Student: The target is a putative antirepressor, possibly just one domain of it.

Target sequence: MEIKDIKEETVSYFIKEADTARKDYNNRIKNLTNKFFKDNNIPLKVGDRVMVVNGKVGTIVSLHDEPCKYFRYYKYIPMIKIELDENKDLKYFASLTNIKKI

Starting binder sequence: SKWIPVYQDEDATIYMMYDAELEILYFLVVDKNGKETLDVNSVKGMTEEDILEFIDNNAANEEVAEALKSGLPRVLEEGRQ

The two are predicted to dock like this:
Amino acid sequence: MEIKDIKEETVSYFIKEADTARKDYNNRIKNLTNKFFKDNNIPLKVGDRVMVVNGKVGTIVSLHDEPCKYFRYYKYIPMIKIELDENKDLKYFASLTNIKKI
Amino acid sequence: SKWIPVYQDEDATIYMMYDAELEILYFLVVDKNGKETLDVNSVKGMTEEDILEFIDNNAANEEVAEALKSGLPRVLEEGRQ
């Protein structure tokens, strides 16, 4: 069997299956995060105003977001995505223990 | 405190900075288009060994983990200046 004999539809099938697996993983992580928040009575939701441990203030925009390809948030505590008042273009993340609702 | 580059590949550069006053370790990723992602992590009460373990557990792969850990002593020293 030579590499050039691999049909394009065989490659496309693999790509589709890999994408499905990624989506399933992301959905599972989202569900686990939601369950963690509910089970521990963590009173944070999208739209909440928060202060980060460095004094910066912002609004929660996601309790779950796709990881940066260099980091795996979900081994520990979900990283909260925050839209900072001072710079809304910066993708800003802080762990649950580094923020307080205000 | 200074942003210290600790890892680079064809897609991005990762910088670290330590704020000794607040005991916060920052991770900044700047991609090839200049888009920035900043992660904020309190390390208050953590030893250097604790921080190394944190990096091991949160880096996406061994290559990134080793680069960040290798740069950490310099990042901590620079932040104390």

All structures and binding effects here are computed predictions, with no experimental measurements behind them.

On the binder's fourth strand, K35 rests against target K91, and E36 shares a backbone hydrogen bond with it. If we make K35M and E36Q, do we lose predicted affinity?

Tutor: Yes, it falls sharply, and the variant has no reliable placement on the target. Both substitutions remove a charge, but we can't tell which matters, and there are no new contacts to interpret. The starting design remains the running best.

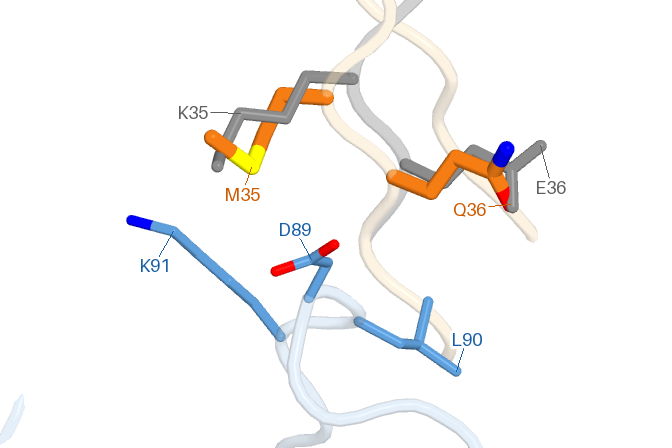
Binder substitutions K35M and E36Q near target D89, L90 and K91, with old side chains gray, new ones orange and target residues blue. Throughout, dashed lines are the polar contacts of just the one model drawn; the text goes by what most predictions agree on, which may be fewer bonds.

Student: Binder L38, on that strand, touches target L90 and Y92 and forms backbone hydrogen bonds with K91 and F93. Binder N57, in the first helix, grazes target R72 and K75. Will the target be bound less tightly after L38V and N57D?

Tutor: No, more tightly in the prediction, so both carry forward into the running best. V38 keeps leucine's contacts, and D57 settles against target K75. Valine favors strands and aspartate complements lysine's charge, so either could be helping.

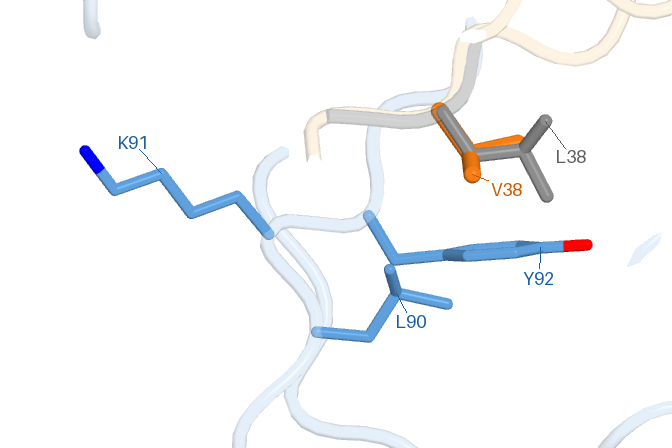
Binder L38V beside target L90, K91 and Y92.

Student: Further along the strand, binder V40 sits against target V52 and Y92, with a backbone hydrogen bond to F93. Is V40W bad news for binding?

Tutor: Yes, predicted binding suffers badly, and no convincing complex emerges. Tryptophan is probably too bulky to fit there while the backbones stay paired.

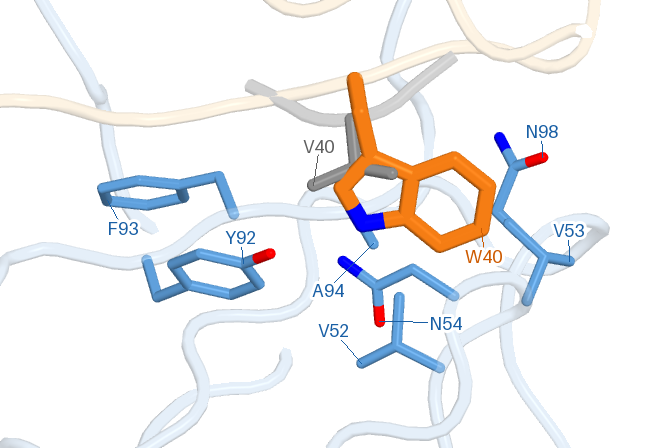
Binder V40W laid onto the earlier design's pose, near target V52, Y92 and F93.

Student: Its neighbor, binder D39, only brushes target P67, F71, M79 and F93. If we make D39W together with V40W, do we lose affinity?

Tutor: Yes, predicted affinity falls relative to the running best, though less than with V40W alone. W39 lies against those same target residues, which may partly compensate. W40 touches target V52, V53, Y92, A94 and N98 and hydrogen-bonds to Y92, but its backbone bond to F93 is gone, and binder I24 loses target V53. The extra bulk seems to cost strand pairing.

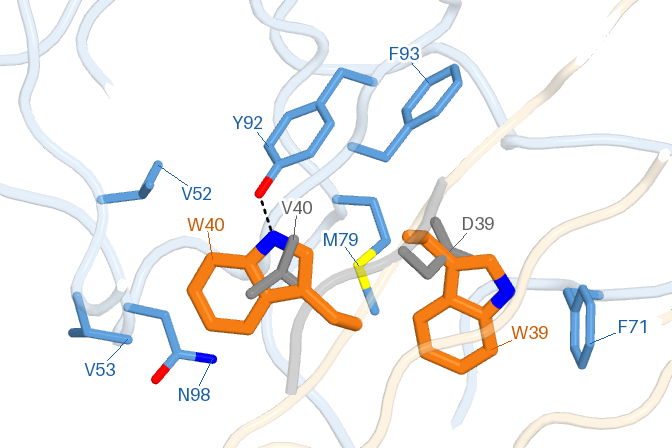
Binder D39W and V40W among target V52, V53, F71, M79, Y92 and F93.

Student: Binder T37, also on the fourth strand, contacts target P67, K91 and F93. Will the target be bound less tightly after T37S?

Tutor: No, about equally tightly, as modelled. Serine retains only the K91 contact, while binder D57 gains a salt bridge to target K75. Threonine's methyl group appears dispensable, but with no clear gain, T37 stays.

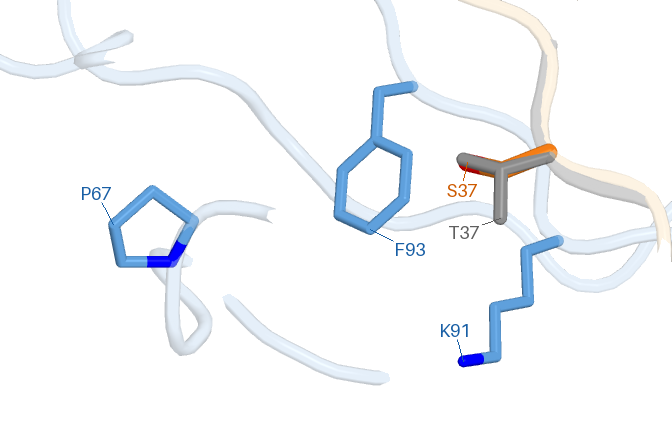
Binder T37S near target P67, K91 and F93.

Student: Binder V38 pairs with the target strand and touches L90 and Y92, while binder V64, in the second helix, just reaches target Y70. Are V38L and V64S bad news for binding?

Tutor: Yes, predicted binding drops steeply, with no trustworthy bound arrangement. Leucine was compatible with binding in the starting model, so I suspect serine, which might weaken the binder's hydrophobic packing. This pair doesn't isolate it, though.

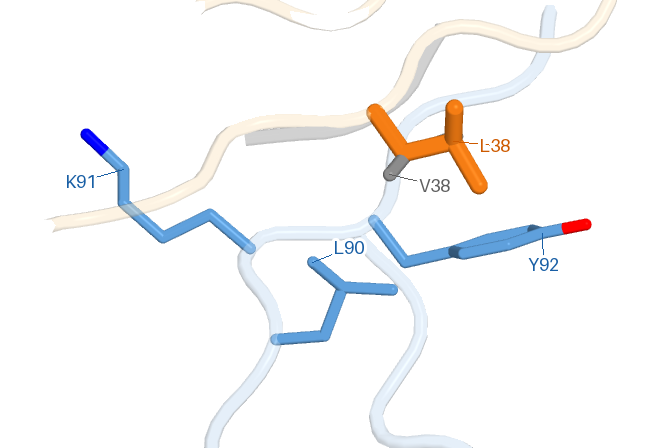
Binder V38L next to target L90, K91 and Y92.

Student: In the first helix, binder D57 leans on target K75. If we make D57S, do we lose affinity?

Tutor: No, predicted affinity is about the same. Serine instead touches and hydrogen-bonds to target Y76. A negative charge therefore seems optional here, perhaps because another polar contact can replace it. The running best keeps D57.

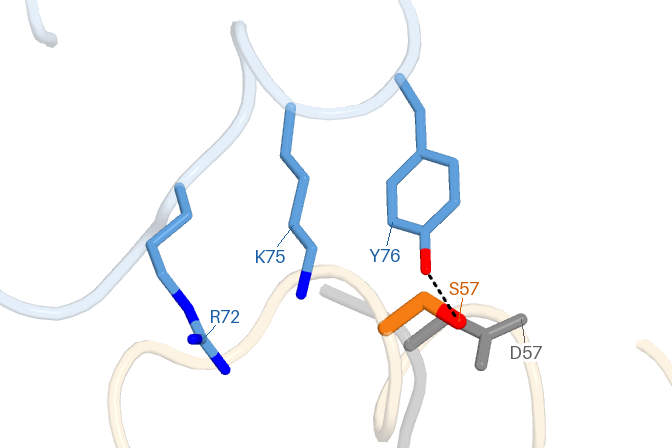
Binder D57S near target R72, K75 and Y76.

Student: Take binder V38, against target L90 and Y92, and binder D57, against target K75. Will the target be bound less tightly after V38I and D57E?

Tutor: No, the prediction is essentially level. Both keep their partners, and I38 preserves the backbone bonds to target K91 and F93. Isoleucine is beta-branched like valine, and glutamate is acidic like aspartate, which probably explains the tolerance. Neither is adopted.

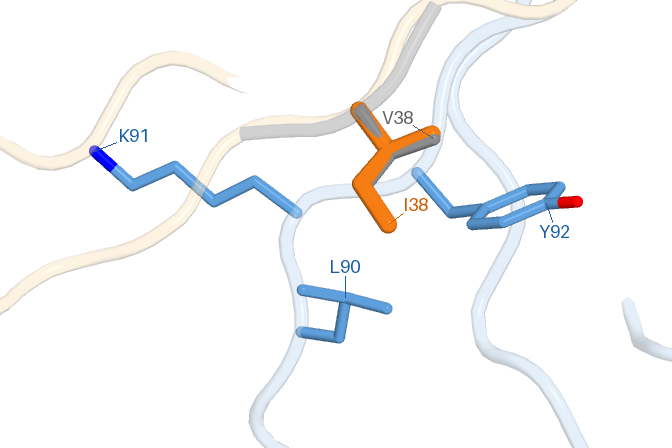
Binder V38I beside target L90, K91 and Y92.

Student: Binder D9, on the first strand, touches and hydrogen-bonds to target Y70, and binder D57 still meets target K75. Are D9N and D57W bad news for binding?

Tutor: Yes, predicted binding is far poorer, and the binder's position becomes uncertain. Asparagine might weaken the bond to Y70, or tryptophan might crowd the target loop around K75. The pair can't separate those explanations.

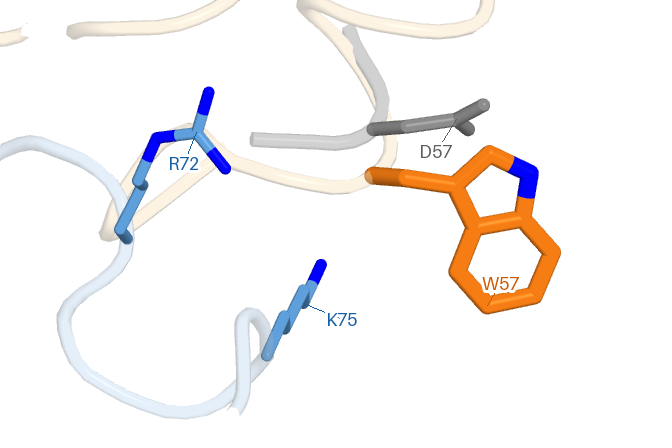
Binder D57W near target R72 and K75.

Student: Back to binder V40, tucked against target V52 and Y92. If we make V40F, do we lose affinity?

Tutor: Yes, the predicted loss is large, with no dependable docking. Together with both tryptophan variants, this suggests that the site has too little room for an aromatic ring.

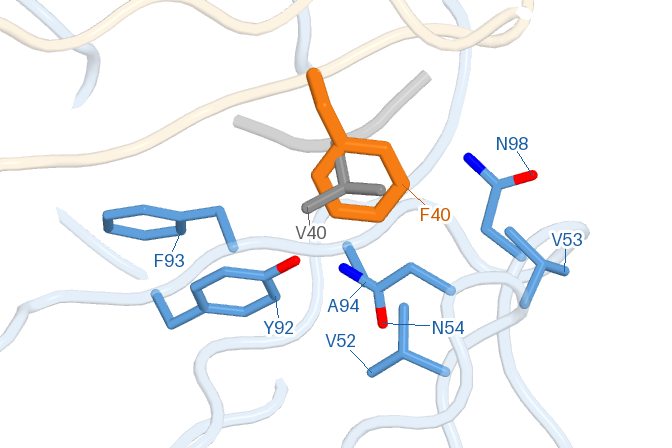
Binder V40F near target V52, V53, Y92 and F93.

Student: Binder D9 has both that close contact and a hydrogen bond with target Y70. Will the target be bound less tightly after D9T?

Tutor: Yes, less tightly in the model. Threonine keeps the hydrogen bond but loses the packing, and binder D11 loses its packing against target K69. New contacts from binder V29 to target C68 and binder V64 to target Y70 don't compensate. Aspartate's shape or charge may help seat this lysine-bearing loop.

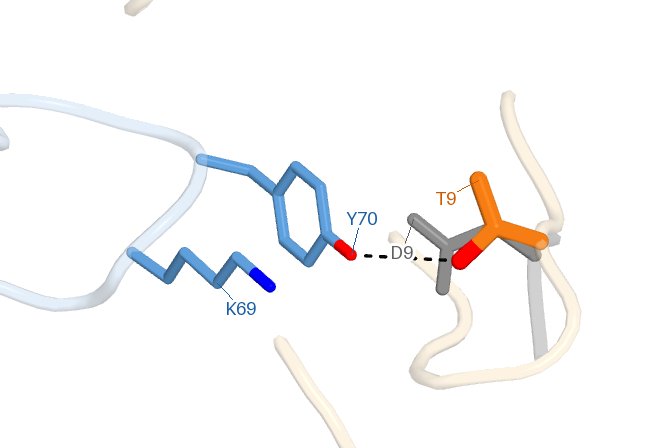
Binder D9T beside target K69 and Y70.

Student: On the third strand, binder F27 meets target F71. Is F27I bad news for binding?

Tutor: Yes, predicted binding suffers. Isoleucine still touches F71, but the surroundings shift: binder F54 reaches target F71, binder D39 and N41 make polar contacts with target R72, and binder D11 loses its packing against target K69. The aromatic ring probably supports that loop better than a smaller, branched side chain.

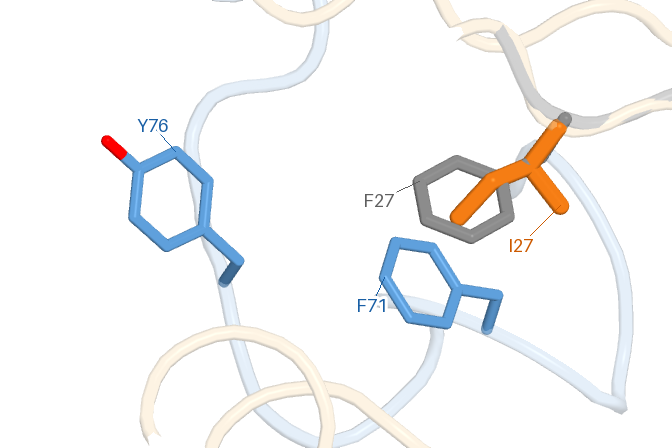
Binder F27I near target F71 and Y76.

Student: Binder N41, on the fourth strand, makes only glancing contact with target N98. If we make N41T, do we lose affinity?

Tutor: Yes, computed affinity falls, although threonine gains a contact with target Y73. The contacts don't explain this loss, and N41 stays.

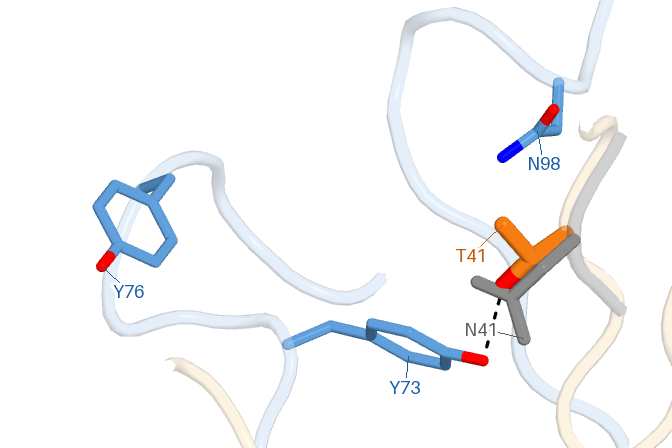
Binder N41T near target Y73, Y76 and N98.

Student: Binder N58, in the first helix, shares a backbone hydrogen bond with target R72. Will the target be bound less tightly after N58I?

Tutor: No, it is predicted to be bound more tightly, and N58I joins the running best. Isoleucine keeps the backbone bond and nestles against target F71, Y73 and Y76. Binder I14 also reaches target F71, and binder D39 gains contact with target Y73. A hydrophobic side chain likely suits these aromatic rings better than a polar amide.

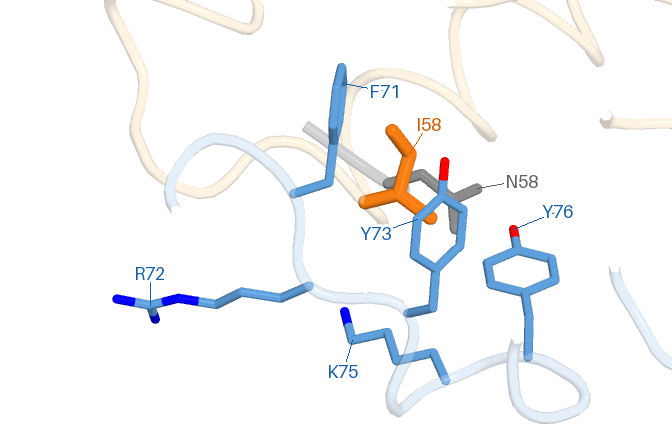
Binder N58I among target F71, R72, Y73 and Y76.

Student: On the fourth strand, binder S42 hardly reaches target N98. Is S42W bad news for binding?

Tutor: No, the prediction is neutral. Tryptophan finds target V53 without a clear benefit, so S42 stays. This position probably lies at the rim, where there is room for bulk but little to gain.

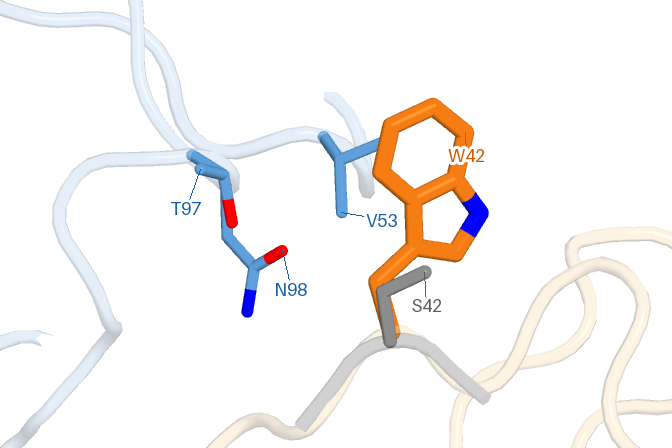
Binder S42W near target V53, T97 and N98.

Student: Binder D39 now touches and hydrogen-bonds to target Y73. If we make D39M, do we lose affinity?

Tutor: No, we gain predicted affinity, and D39M enters the running best. Methionine trades Y73 for target P67, F71 and M79. Binder A60 gains contact with target F71 and binder V64 with target Y70, though binder I58 lets go of target Y73. A flexible, nonpolar chain probably fills this hydrophobic patch better than aspartate, which is costly to bury.

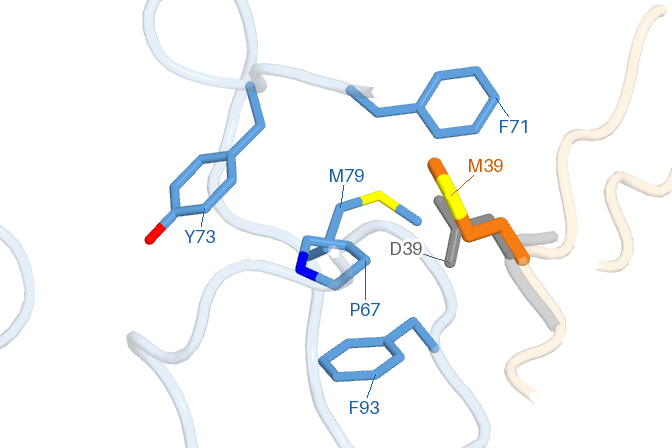
Binder D39M among target P67, F71, Y73, M79 and F93.

Student: Binder A12, on the second strand, lies against target Y70, and binder K35 against target K91. Will the target be bound less tightly after A12W and K35Y?

Tutor: Yes, less tightly by prediction. W12 spreads over target C68, K69 and Y70, and binder V29 reaches target C68. However, binder D9 loses its packing with target Y70, binder D11 loses its salt bridge to target K69, and Y35 finds no stable partner. Tryptophan may displace useful contacts, but either substitution could contribute.

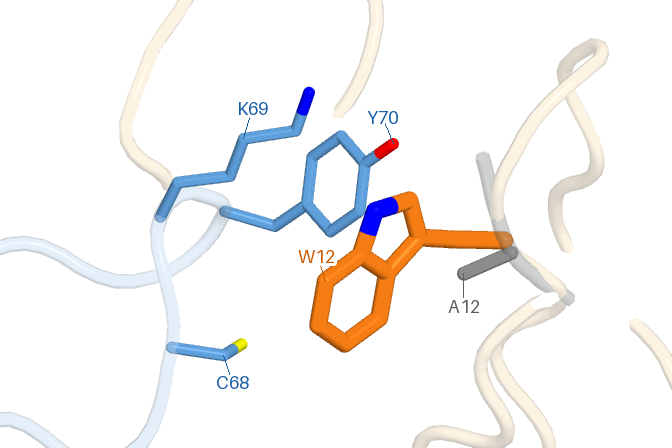
Binder A12W beside target C68, K69 and Y70.

Student: Binder L22, in a loop, touches target N54, and binder V38 sits against target L90 and Y92. Are L22K and V38L bad news for binding?

Tutor: Yes, modelled binding weakens. K22 only skims N54. L38 keeps valine's contacts, but binder V40 loses target A94. Lysine may cover N54 poorly, or leucine may shift the strand, and we can't assign the loss to one alone.

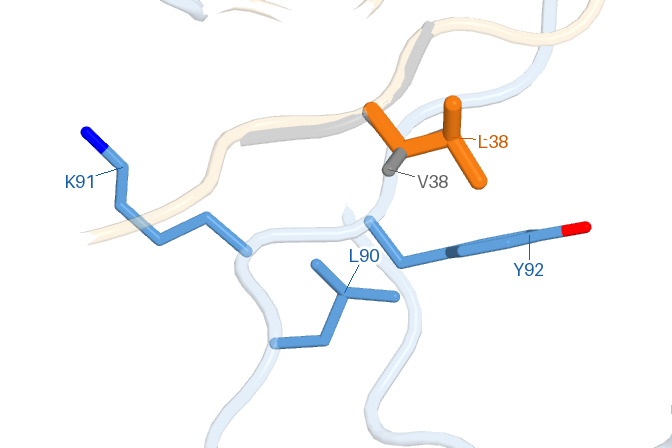
Binder V38L beside target L90, K91 and Y92.

Student: Binder M39 contacts target P67, F71 and M79, while binder I58 contacts target F71 and Y76 and bonds to the R72 backbone. If we make M39S and I58F, do we lose affinity?

Tutor: Yes, predicted affinity falls. S39 only grazes target M79 and F93. F58 keeps F71 and the backbone bond but loses Y76, and binder V29 gains target F71 as binder L68 loses it. Serine seems too small for its patch and phenylalanine may fit less well, though their effects aren't separated.

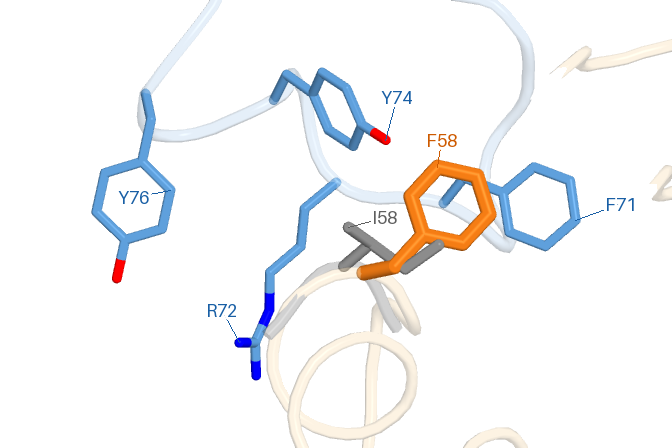
Binder I58F near target F71, R72, Y74 and Y76.

Student: Which design is best overall?

Tutor: The one carrying L38V, D39M, N57D and N58I. Its predicted binding is far better than the starting design's, and its interface is modelled with confidence.

Final binder sequence: SKWIPVYQDEDATIYMMYDAELEILYFLVVDKNGKETVMVNSVKGMTEEDILEFIDDIAANEEVAEALKSGLPRVLEEGRQ

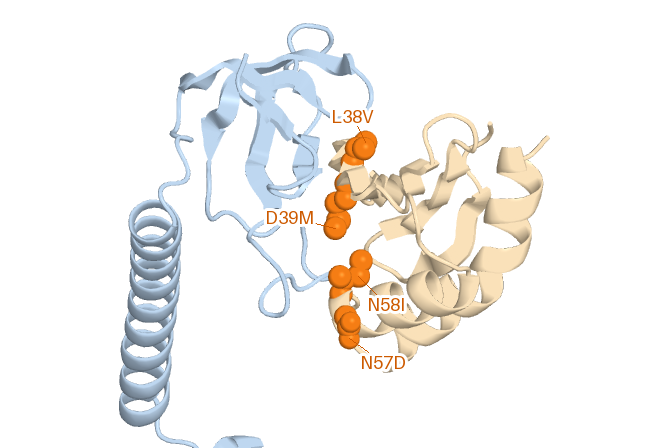
The final complex, with the target pale blue, the binder pale orange and side chains that differ from the start as orange spheres.

Student: What does this target want from a binder?

Tutor: The predictions favor a strand pairing alongside a grip on an aromatic loop. Binder positions 36, 38 and 40 pair with the backbone of target K91 and F93. They favor compact valine at 40, valine or possibly isoleucine at 38, and between them a nonpolar methionine at 39, facing target P67, F71 and M79.

In the loop, target Y70 is surrounded by binder Y7, D9, A12, I14, A60 and V64, and target F71 by binder F27, M39, I58, A60 and L68. The predictions favor aspartate at 9, an aromatic ring at 27 and isoleucine at 58, with the salt bridge from binder D11 to target K69 intact. Binder positions 37, 42 and 57 tolerate some change.

They disfavor aromatic rings at binder position 40, threonine at 9 or 41, and isoleucine at 27. Bulk at 12, serine at 39 or 64, and replacing L22 or K35 also call for caution, though those appear only in paired substitutions. Added contacts seem to help most when they fill a hydrophobic patch and leave the backbone pairing undisturbed.